# Design review: a minibinder against an Asgard adenylyltransferase/cytidyltransferase family protein

The surface covered by this 66-residue minibinder was a patch of helices and connecting loops on an adenylyltransferase/cytidyltransferase family protein from the Asgard group.

Target sequence: MEDLTTRNKEPTHSKKKTFFVSTPPPKKTTKKRILVFGTFDIIHPAHLRFLYEAHKSIEKTPHELVVVLSRDSSIQRIKGHSPVFNEEQRLKVMSCLRLVDYARLGNEGKDYFQVILEVKPDVIVLGYDQLAEPQPLLDFINKHNLSIRLLRLPKYESGDLTSSSEVREKVLEIINNSSKRGHTLPKQEK

Starting binder sequence: DEFSDLLTPEGEEVFMEYHVKVYKYLKKNGASESDFKELIRIARFFLNDEELFQEFLKKVKERAKQ

Predicted complex (target, then binder):
């Protein structure tokens, strides 16, 4: 509920709290650019495995990985609840990972793909469960005449990754059960 | 290990504060200390050494008492 970043003498204006400013990455050079999307709320091993495997999508070529983080308003609209960490906190944490060369927030509003024109990636990497219907993204790429490979990583199964799924379920169970009968959104069947 | 050295030098304090927030959040929402330990142990490639893991937990709990 409360924001753990207690620089409370600053108002809630995001400009002072966005220590890692959401700006376009530097102008593209000879490096290939990988783009991934995600919320990355409570970071766990499956998130780190995903970032690691995204780097391997362009093996042996100089490259950089750019993460675009979901906005709090988008998460609320799509999932019906707030994340544990707000977008500034999620941006700060992602920017501290060595696997992440640059992190930024997505654009406000419902135009989720417009940020692709700002990032200018060579490869977009999706997790196994992201964007179940990829055709709208493929249409966007074609409409804008972009030269982008779209890849989907498989579901990685190992002891730790399986345990990560159990940890996520346990964290969600704790949150839902310990809230004082807050509004729990019905589970969506996929 | 392939995930060793995950943090930038600037990131060590940020990551400590992150785990303090996770601990406080879970505690506020009724999670036990063992739930938190289980979460952190599953993410063990941040902390591969049991002594360092226990020292890290001690620091998190100390900061969270504020």
């Amino acid at each position: 509920m409360e924001d753990l970043t207690t620089r409370n003498k600053e108002p809630t204006h995001s400009k002072k709290k966005t220590f890692f400013v959401s700006t376009p990455p530097p102008k593209k050079t000879t490096k290939k650019r990988i783009l991934v999307f995600g919320t990355f709320d409570i970071i766990h091993p499956a998130h780190l495995r995903f970032l690691y495997e995204a780097h391997k999508s362009i093996e042996k070529t100089p490259h950089e990985l750019v993460v675009v983080l979901s906005r709090d308003s988008s998460i609320q609209r799509i999932k019906g609840h707030s994340p544990v960490f707000n977008e500034e906190q999620r941006l700060k944490v992602m920017s501290c990972l060595r696997l992440v060369d640059y992190a930024r927030l997505g654009n406000e509003g419902k135009d989720y793909f417009q940020v692709i024109l700002e990032v200018k990636p060579d490869v977009i990497v999706l997790g196994y469960d992201q964007l179940a219907e990829p055709q709208p993204l493929l249409d966007f790429i074609n409409k804008h005449n972009l030269s982008i490979r779209l890849l989907r990583l498989p579901k990685y199964e190992s002891g730790d990754l399986t345990s990560s799924s159990e940890v996520r379920e346990k964290v969600l169970e704790i949150i839902n059960n310990s809230s004082k009968r807050g509004h729990t959104l019905p589970k969506q069947e996929k | 290990d392939e995930f060793s050295d995950l943090l930038t030098p600037e990131g060590e304090e940020v990551f400590m504060e992150y785990h303090v927030k996770v601990y406080k959040y879970l505690k506020k929402n009724g999670a036990s200390e063992s739930d938190f330990k289980e979460l952190i142990r599953i993410a063990r490639f941040f902390l591969n050494d049991e002594e360092l893991f226990q020292e890290f937990l001690k620091k998190v709990k100390e900061r969270a008492k504020q």

Every structure and every effect on binding reported here came from computation, not experiment. Each variant was made from the running best and compared with it. The starting design, the first to hold that role, could not be placed reliably on the target.

## The binder's N-terminal loop and first helix

Variant 1 changed leucine 7 to aspartate and glycine 30 to tyrosine, which probably impaired binding, according to the prediction. One binder loop gained a charge, and another traded a flexible residue for a bulky ring. Neither design settled into a dependable pose, so contacts could not explain the result.

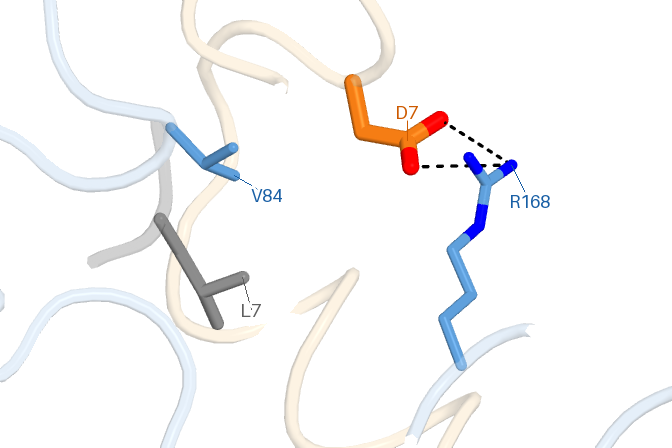
Leucine 7 to aspartate with target Val84 and Arg168, the old binder laid onto the new pose; in close-ups the old side chain is gray, the new one orange and target residues blue. These views use one predicted model apiece and draw its polar contacts as dashes; some don't hold up in repeat predictions, and the text doesn't count them.

Should the binder carry glycine 11 to histidine and valine 14 to leucine, as variant 2 did, its affinity was expected to fall. Both changes added bulk to the first helix, but the placement was too uncertain to show whether crowding mattered.

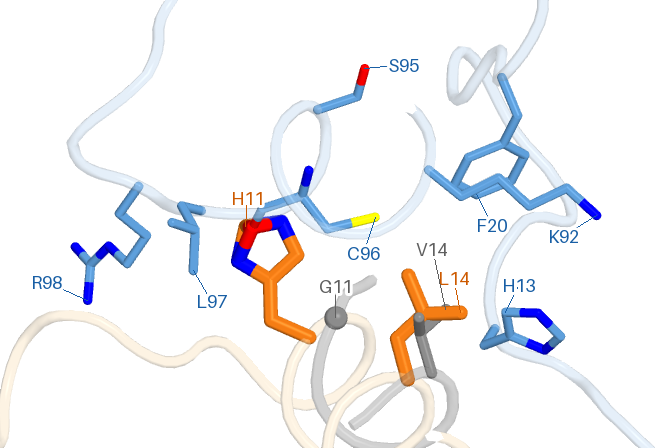
Glycine 11 to histidine and valine 14 to leucine with target Lys92, Cys96 and Leu97, the old binder laid onto the new pose.

For variant 3, leucine 7 to asparagine with lysine 21 to leucine, predicted affinity was compromised. The loop became more polar and the helix more hydrophobic, with no trustworthy contacts to separate the effects.

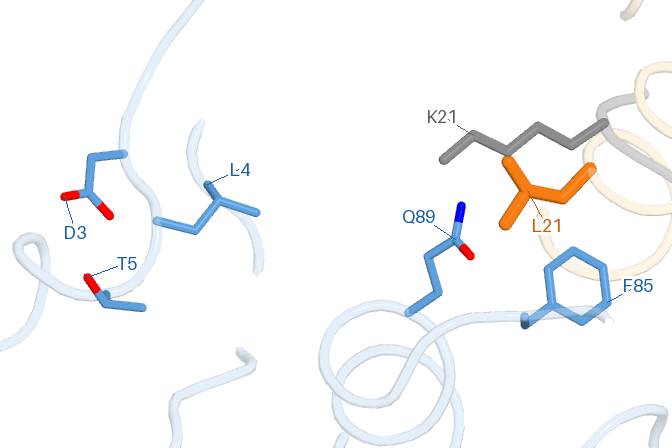
Lysine 21 to leucine with target Phe85 and Gln89.

Bearing leucine 6 to aspartate and tyrosine 18 to tryptophan, variant 4 was modelled as binding less readily. An acidic loop residue and a larger helix ring left the pose, and hence the cause, unresolved.

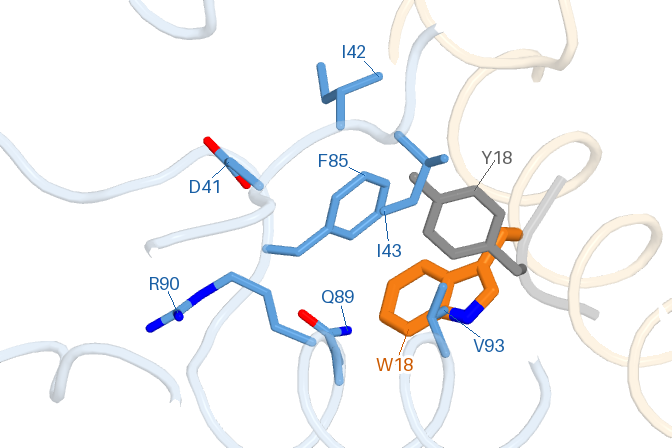
Tyrosine 18 to tryptophan with target Ile42, Ile43, Phe85 and Val93.

In variant 5, changing proline 9 to methionine and phenylalanine 15 to methionine seemed to hurt predicted binding. Two rings gave way to flexible chains, again without a reliable pose to interpret. The starting design remained the running best.

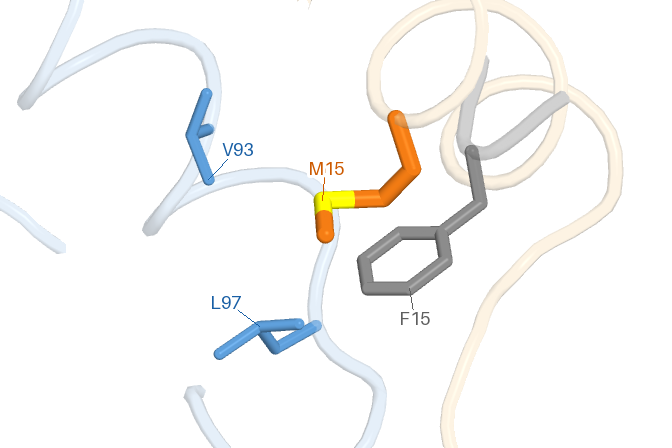
Phenylalanine 15 to methionine with target Val93 and Leu97.

Variant 6 changed tyrosine 18 to histidine and tyrosine 25 to leucine within the first helix, which strongly favored binding in the model. A confident pose emerged. Binder His18 nestled against target Ile42, Ile43, Phe85 and Val93 and hydrogen-bonded to the Ile43 backbone, while binder Leu25 met target Val84 and Ile175. Histidine's compact ring plausibly suited a hydrophobic site with an exposed backbone group, and leucine suited its aliphatic neighbors. This variant did not separate their contributions, and both were carried forward.

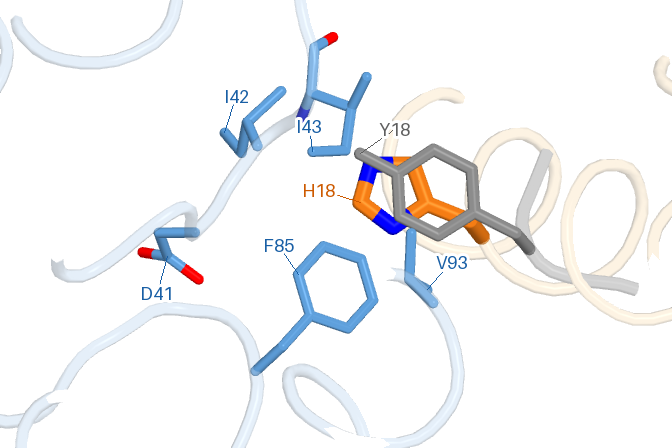
Tyrosine 18 to histidine with target Asp41, Ile42, Ile43, Phe85 and Val93.

## The N-terminal loop and the first two helices

Variant 7, glutamate 2 to isoleucine with leucine 7 to phenylalanine, probably impaired binding, and by a wide computed margin. Binder Glu2 had made no stable contact, whereas the backbone of binder Leu7 had hydrogen-bonded to target Arg98. The pose became uncertain, perhaps because the new side chains altered how the loop lay.

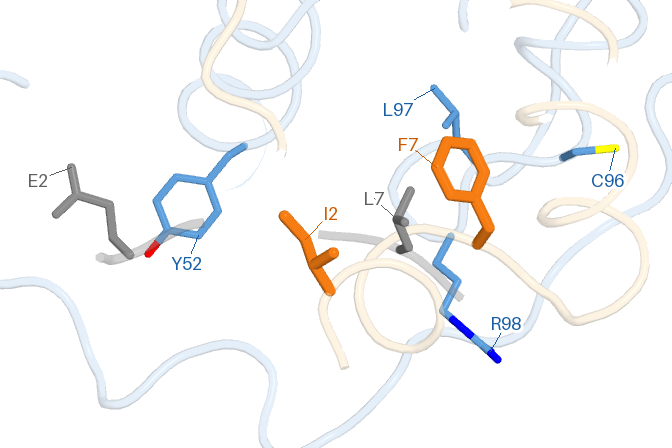
Glutamate 2 to isoleucine and leucine 7 to phenylalanine with target Tyr52, Cys96, Leu97 and Arg98.

Were the binder to carry valine 22 to tryptophan and isoleucine 42 to lysine, as in variant 8, its predicted affinity would fall sharply. Binder Val22 had rested against target Ile42 and Phe85, and binder Ile42 against target His44 and Pro45. No reliable pose survived. Excess bulk at the first site or charge at the second could have disrupted the packing.

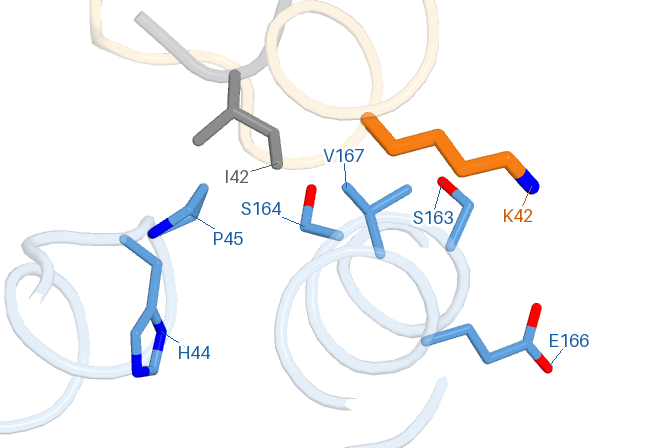
Binder isoleucine 42 to lysine with target His44, Pro45 and Val167, the variant laid onto the earlier design's pose.

For variant 9, glutamate 10 to tryptophan with valine 22 to glutamine, computed affinity was severely compromised. Binder Glu10 had only grazed target Lys16 and Phe19, while the other change put a polar amide at a hydrophobic contact. The placement again became unreliable. Both replacements of binder Val22 were consistent with a need for a small nonpolar residue, although neither was tested alone.

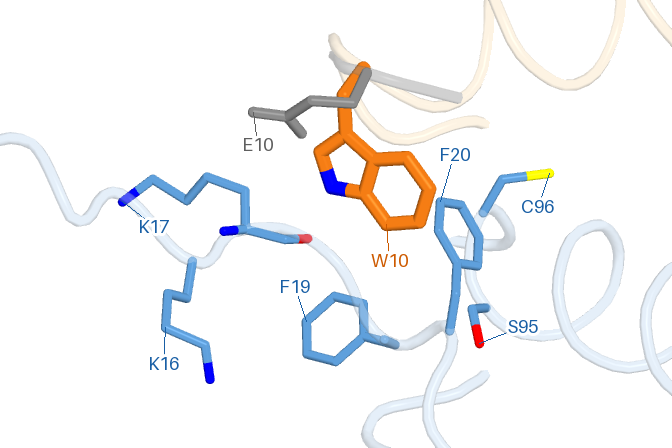
Glutamate 10 to tryptophan with target Lys16, Phe19 and Cys96.

Given threonine 8 to lysine and lysine 21 to glutamine, variant 10 was predicted to bind more readily. Binder Lys8 kept threonine's packing and backbone-to-backbone hydrogen bond with target Cys96. It added packing against target Leu97 and Arg98 and hydrogen bonds to the backbones of target Ser95 and Val100. Lysine likely fitted because its long chain can lie along a surface while its amine reaches carbonyls. Binder Gln21 stayed against target Phe85 and gained a hydrogen bond to target Gln89, and binder Leu6 now touched target Leu48. Both changes entered the running best.

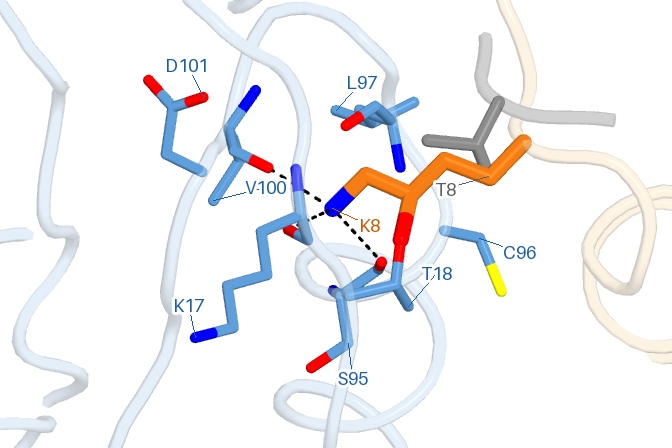
Threonine 8 to lysine with target Ser95, Cys96, Leu97 and Val100.

In variant 11, leucine 7 to aspartate and aspartate 35 to isoleucine seemed to hurt modelled binding badly. Binder Leu7 had bonded through its backbone to target Arg98, and binder Asp35 had leaned on target Ile174; afterwards the pose was unresolved. Every variant replacing Leu7 had fared worse, though always with a second change present.

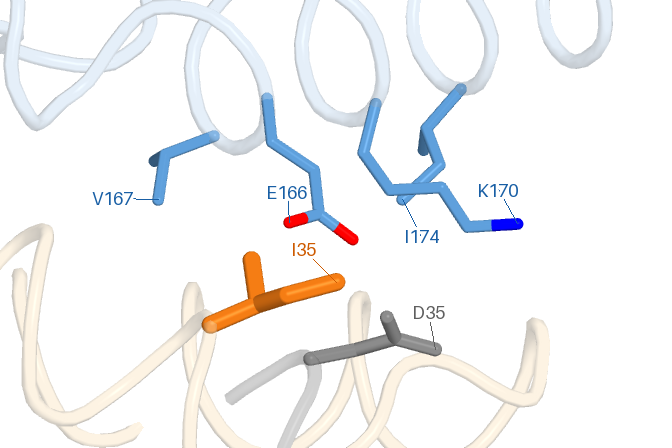
Aspartate 35 to isoleucine with target Glu166, Val167, Lys170 and Ile174.

## The target backbone at Ile43 and Cys96

Variant 12 combined histidine 18 to tyrosine, within the binding region, with glutamate 33 to tryptophan, and the pair strongly disfavored predicted binding. Binder Tyr18 kept the hydrogen bond to target Ile43 and contact with Phe85 and Val93, but stopped packing against target Ile42 and Ile43. Binder Val22, Leu25 and Phe45 also lost target Ile42, Val84 and Leu161, respectively. Binder position 33 made no steady contact in either form, so a poorer fit of the larger ring at 18 was the likelier cause.

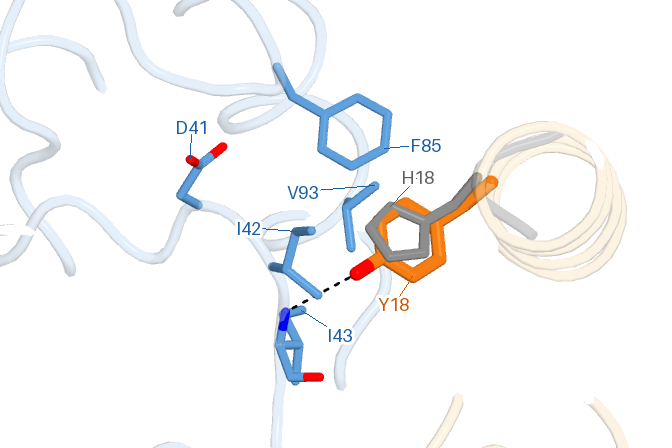
Histidine 18 to tyrosine with target Ile42, Ile43, Phe85 and Val93.

Variant 13, lysine 8 to leucine with proline 9 to isoleucine, probably impaired binding, with a large predicted loss. Binder Leu8 retained target Cys96 and Arg98 but lost Leu97 and the hydrogen bonds to Ser95 and Val100. Binder position 9 merely brushed target Arg98 either way, and binder Phase45 lost target Leu161. This suggested that hydrophobic bulk could not replace lysine's reach and amine. Variant 10 remained the running best.

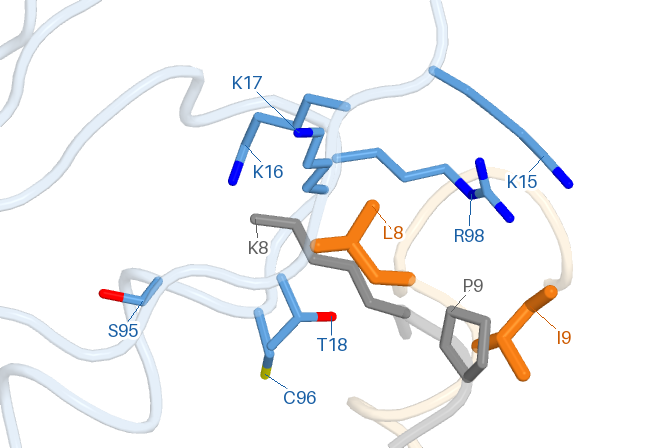
Lysine 8 to leucine and proline 9 to isoleucine with target Ser95, Cys96 and Arg98.

## The target surface at Ile175 and Arg98

Should the binder carry asparagine 29 to histidine and leucine 52 to valine, as variant 14 did, its affinity was expected to rise substantially. Binder His29 lay against target Ile175, replacing a hydrogen bond from asparagine's backbone to target Ser178. Binder position 52, in the third helix, had no lasting target contact before or after.

The pose also shifted. Binder Asp5 gained packing and a salt bridge with target Arg98, and binder Phe15 reached target Ile43. Binder Ser4 lost its backbone hydrogen bond to target Arg98, while binder Leu25 and Leu39 left target Val84 and Val171, respectively. The gain may have come from this reseating, which either change could have caused. Both were kept.

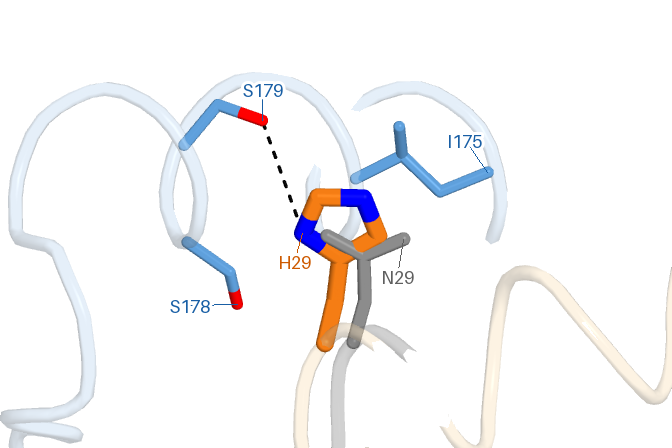
Asparagine 29 to histidine with target Ile175, Ser178 and Ser179.

For variant 15, aspartate 5 to asparagine with histidine 19 to tyrosine, predicted affinity was heavily compromised. Neutral binder Asn5 lost the salt bridge and scarcely reached target Arg98. Binder Tyr19 hydrogen-bonded to the backbone of target Ile43, a residue histidine had only skimmed. Binder Leu39 gained target Ile42, but binder Phe46 lost target His44 and Pro45. The lost charge pair and aromatic packing apparently outweighed the additions.

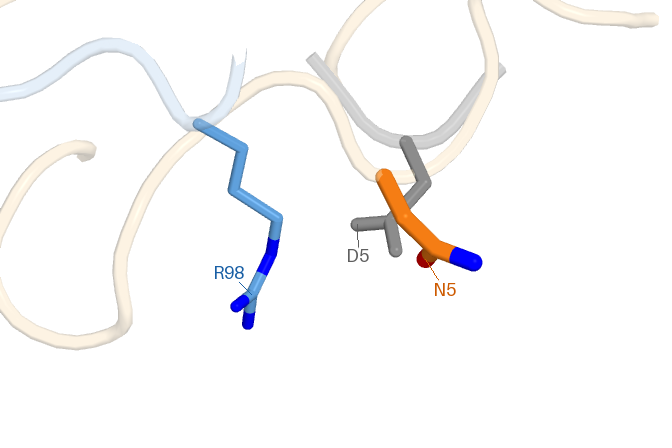
Aspartate 5 to asparagine with target Arg98.

## The whole interface

Variant 14 was the best design overall, with a confident modelled interface and far better predicted binding than the start. It carried Lys8, His18, Gln21, Leu25, His29 and Val52 as its changes.

Final binder sequence: DEFSDLLKPEGEEVFMEHHVQVYKLLKKHGASESDFKELIRIARFFLNDEEVFQEFLKKVKERAKQ

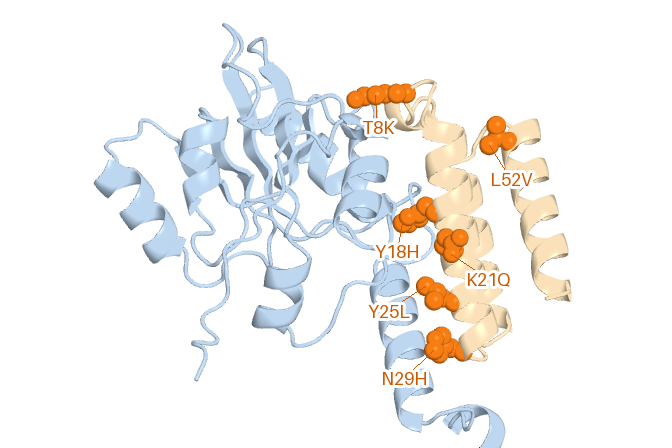
The final complex, with the target pale blue, the binder pale orange and side chains that differ from the start as orange spheres.

The predictions favored a binder loop hydrogen-bonded along the target from Ser95 to Val100, with an acidic residue at binder position 5 for target Arg98, leucines retained at 6 and 7, and a long hydrogen-bond donor at 8.

In the first helix, they favored a compact, hydrogen-bonding ring at 18 and a small nonpolar residue at 22, facing the hydrophobic patch around target Ile42 and Phe85. Nonpolar binder Val14 and Phe15 covered target Val93 and Cys96, while binder Leu25 and His29 met target Ile175. In the second helix, binder Ile42, Phe45 and Phe46 gathered around target Pro45, and binder Asp35 paired with target Lys170.

Because the changes came in pairs, these preferences remained inferences. On that footing, the predictions favored avoiding larger rings at binder position 18, bulk or polarity at 22, charge at 42, replacement of Leu7, and loss of the charged groups at 5 and 8.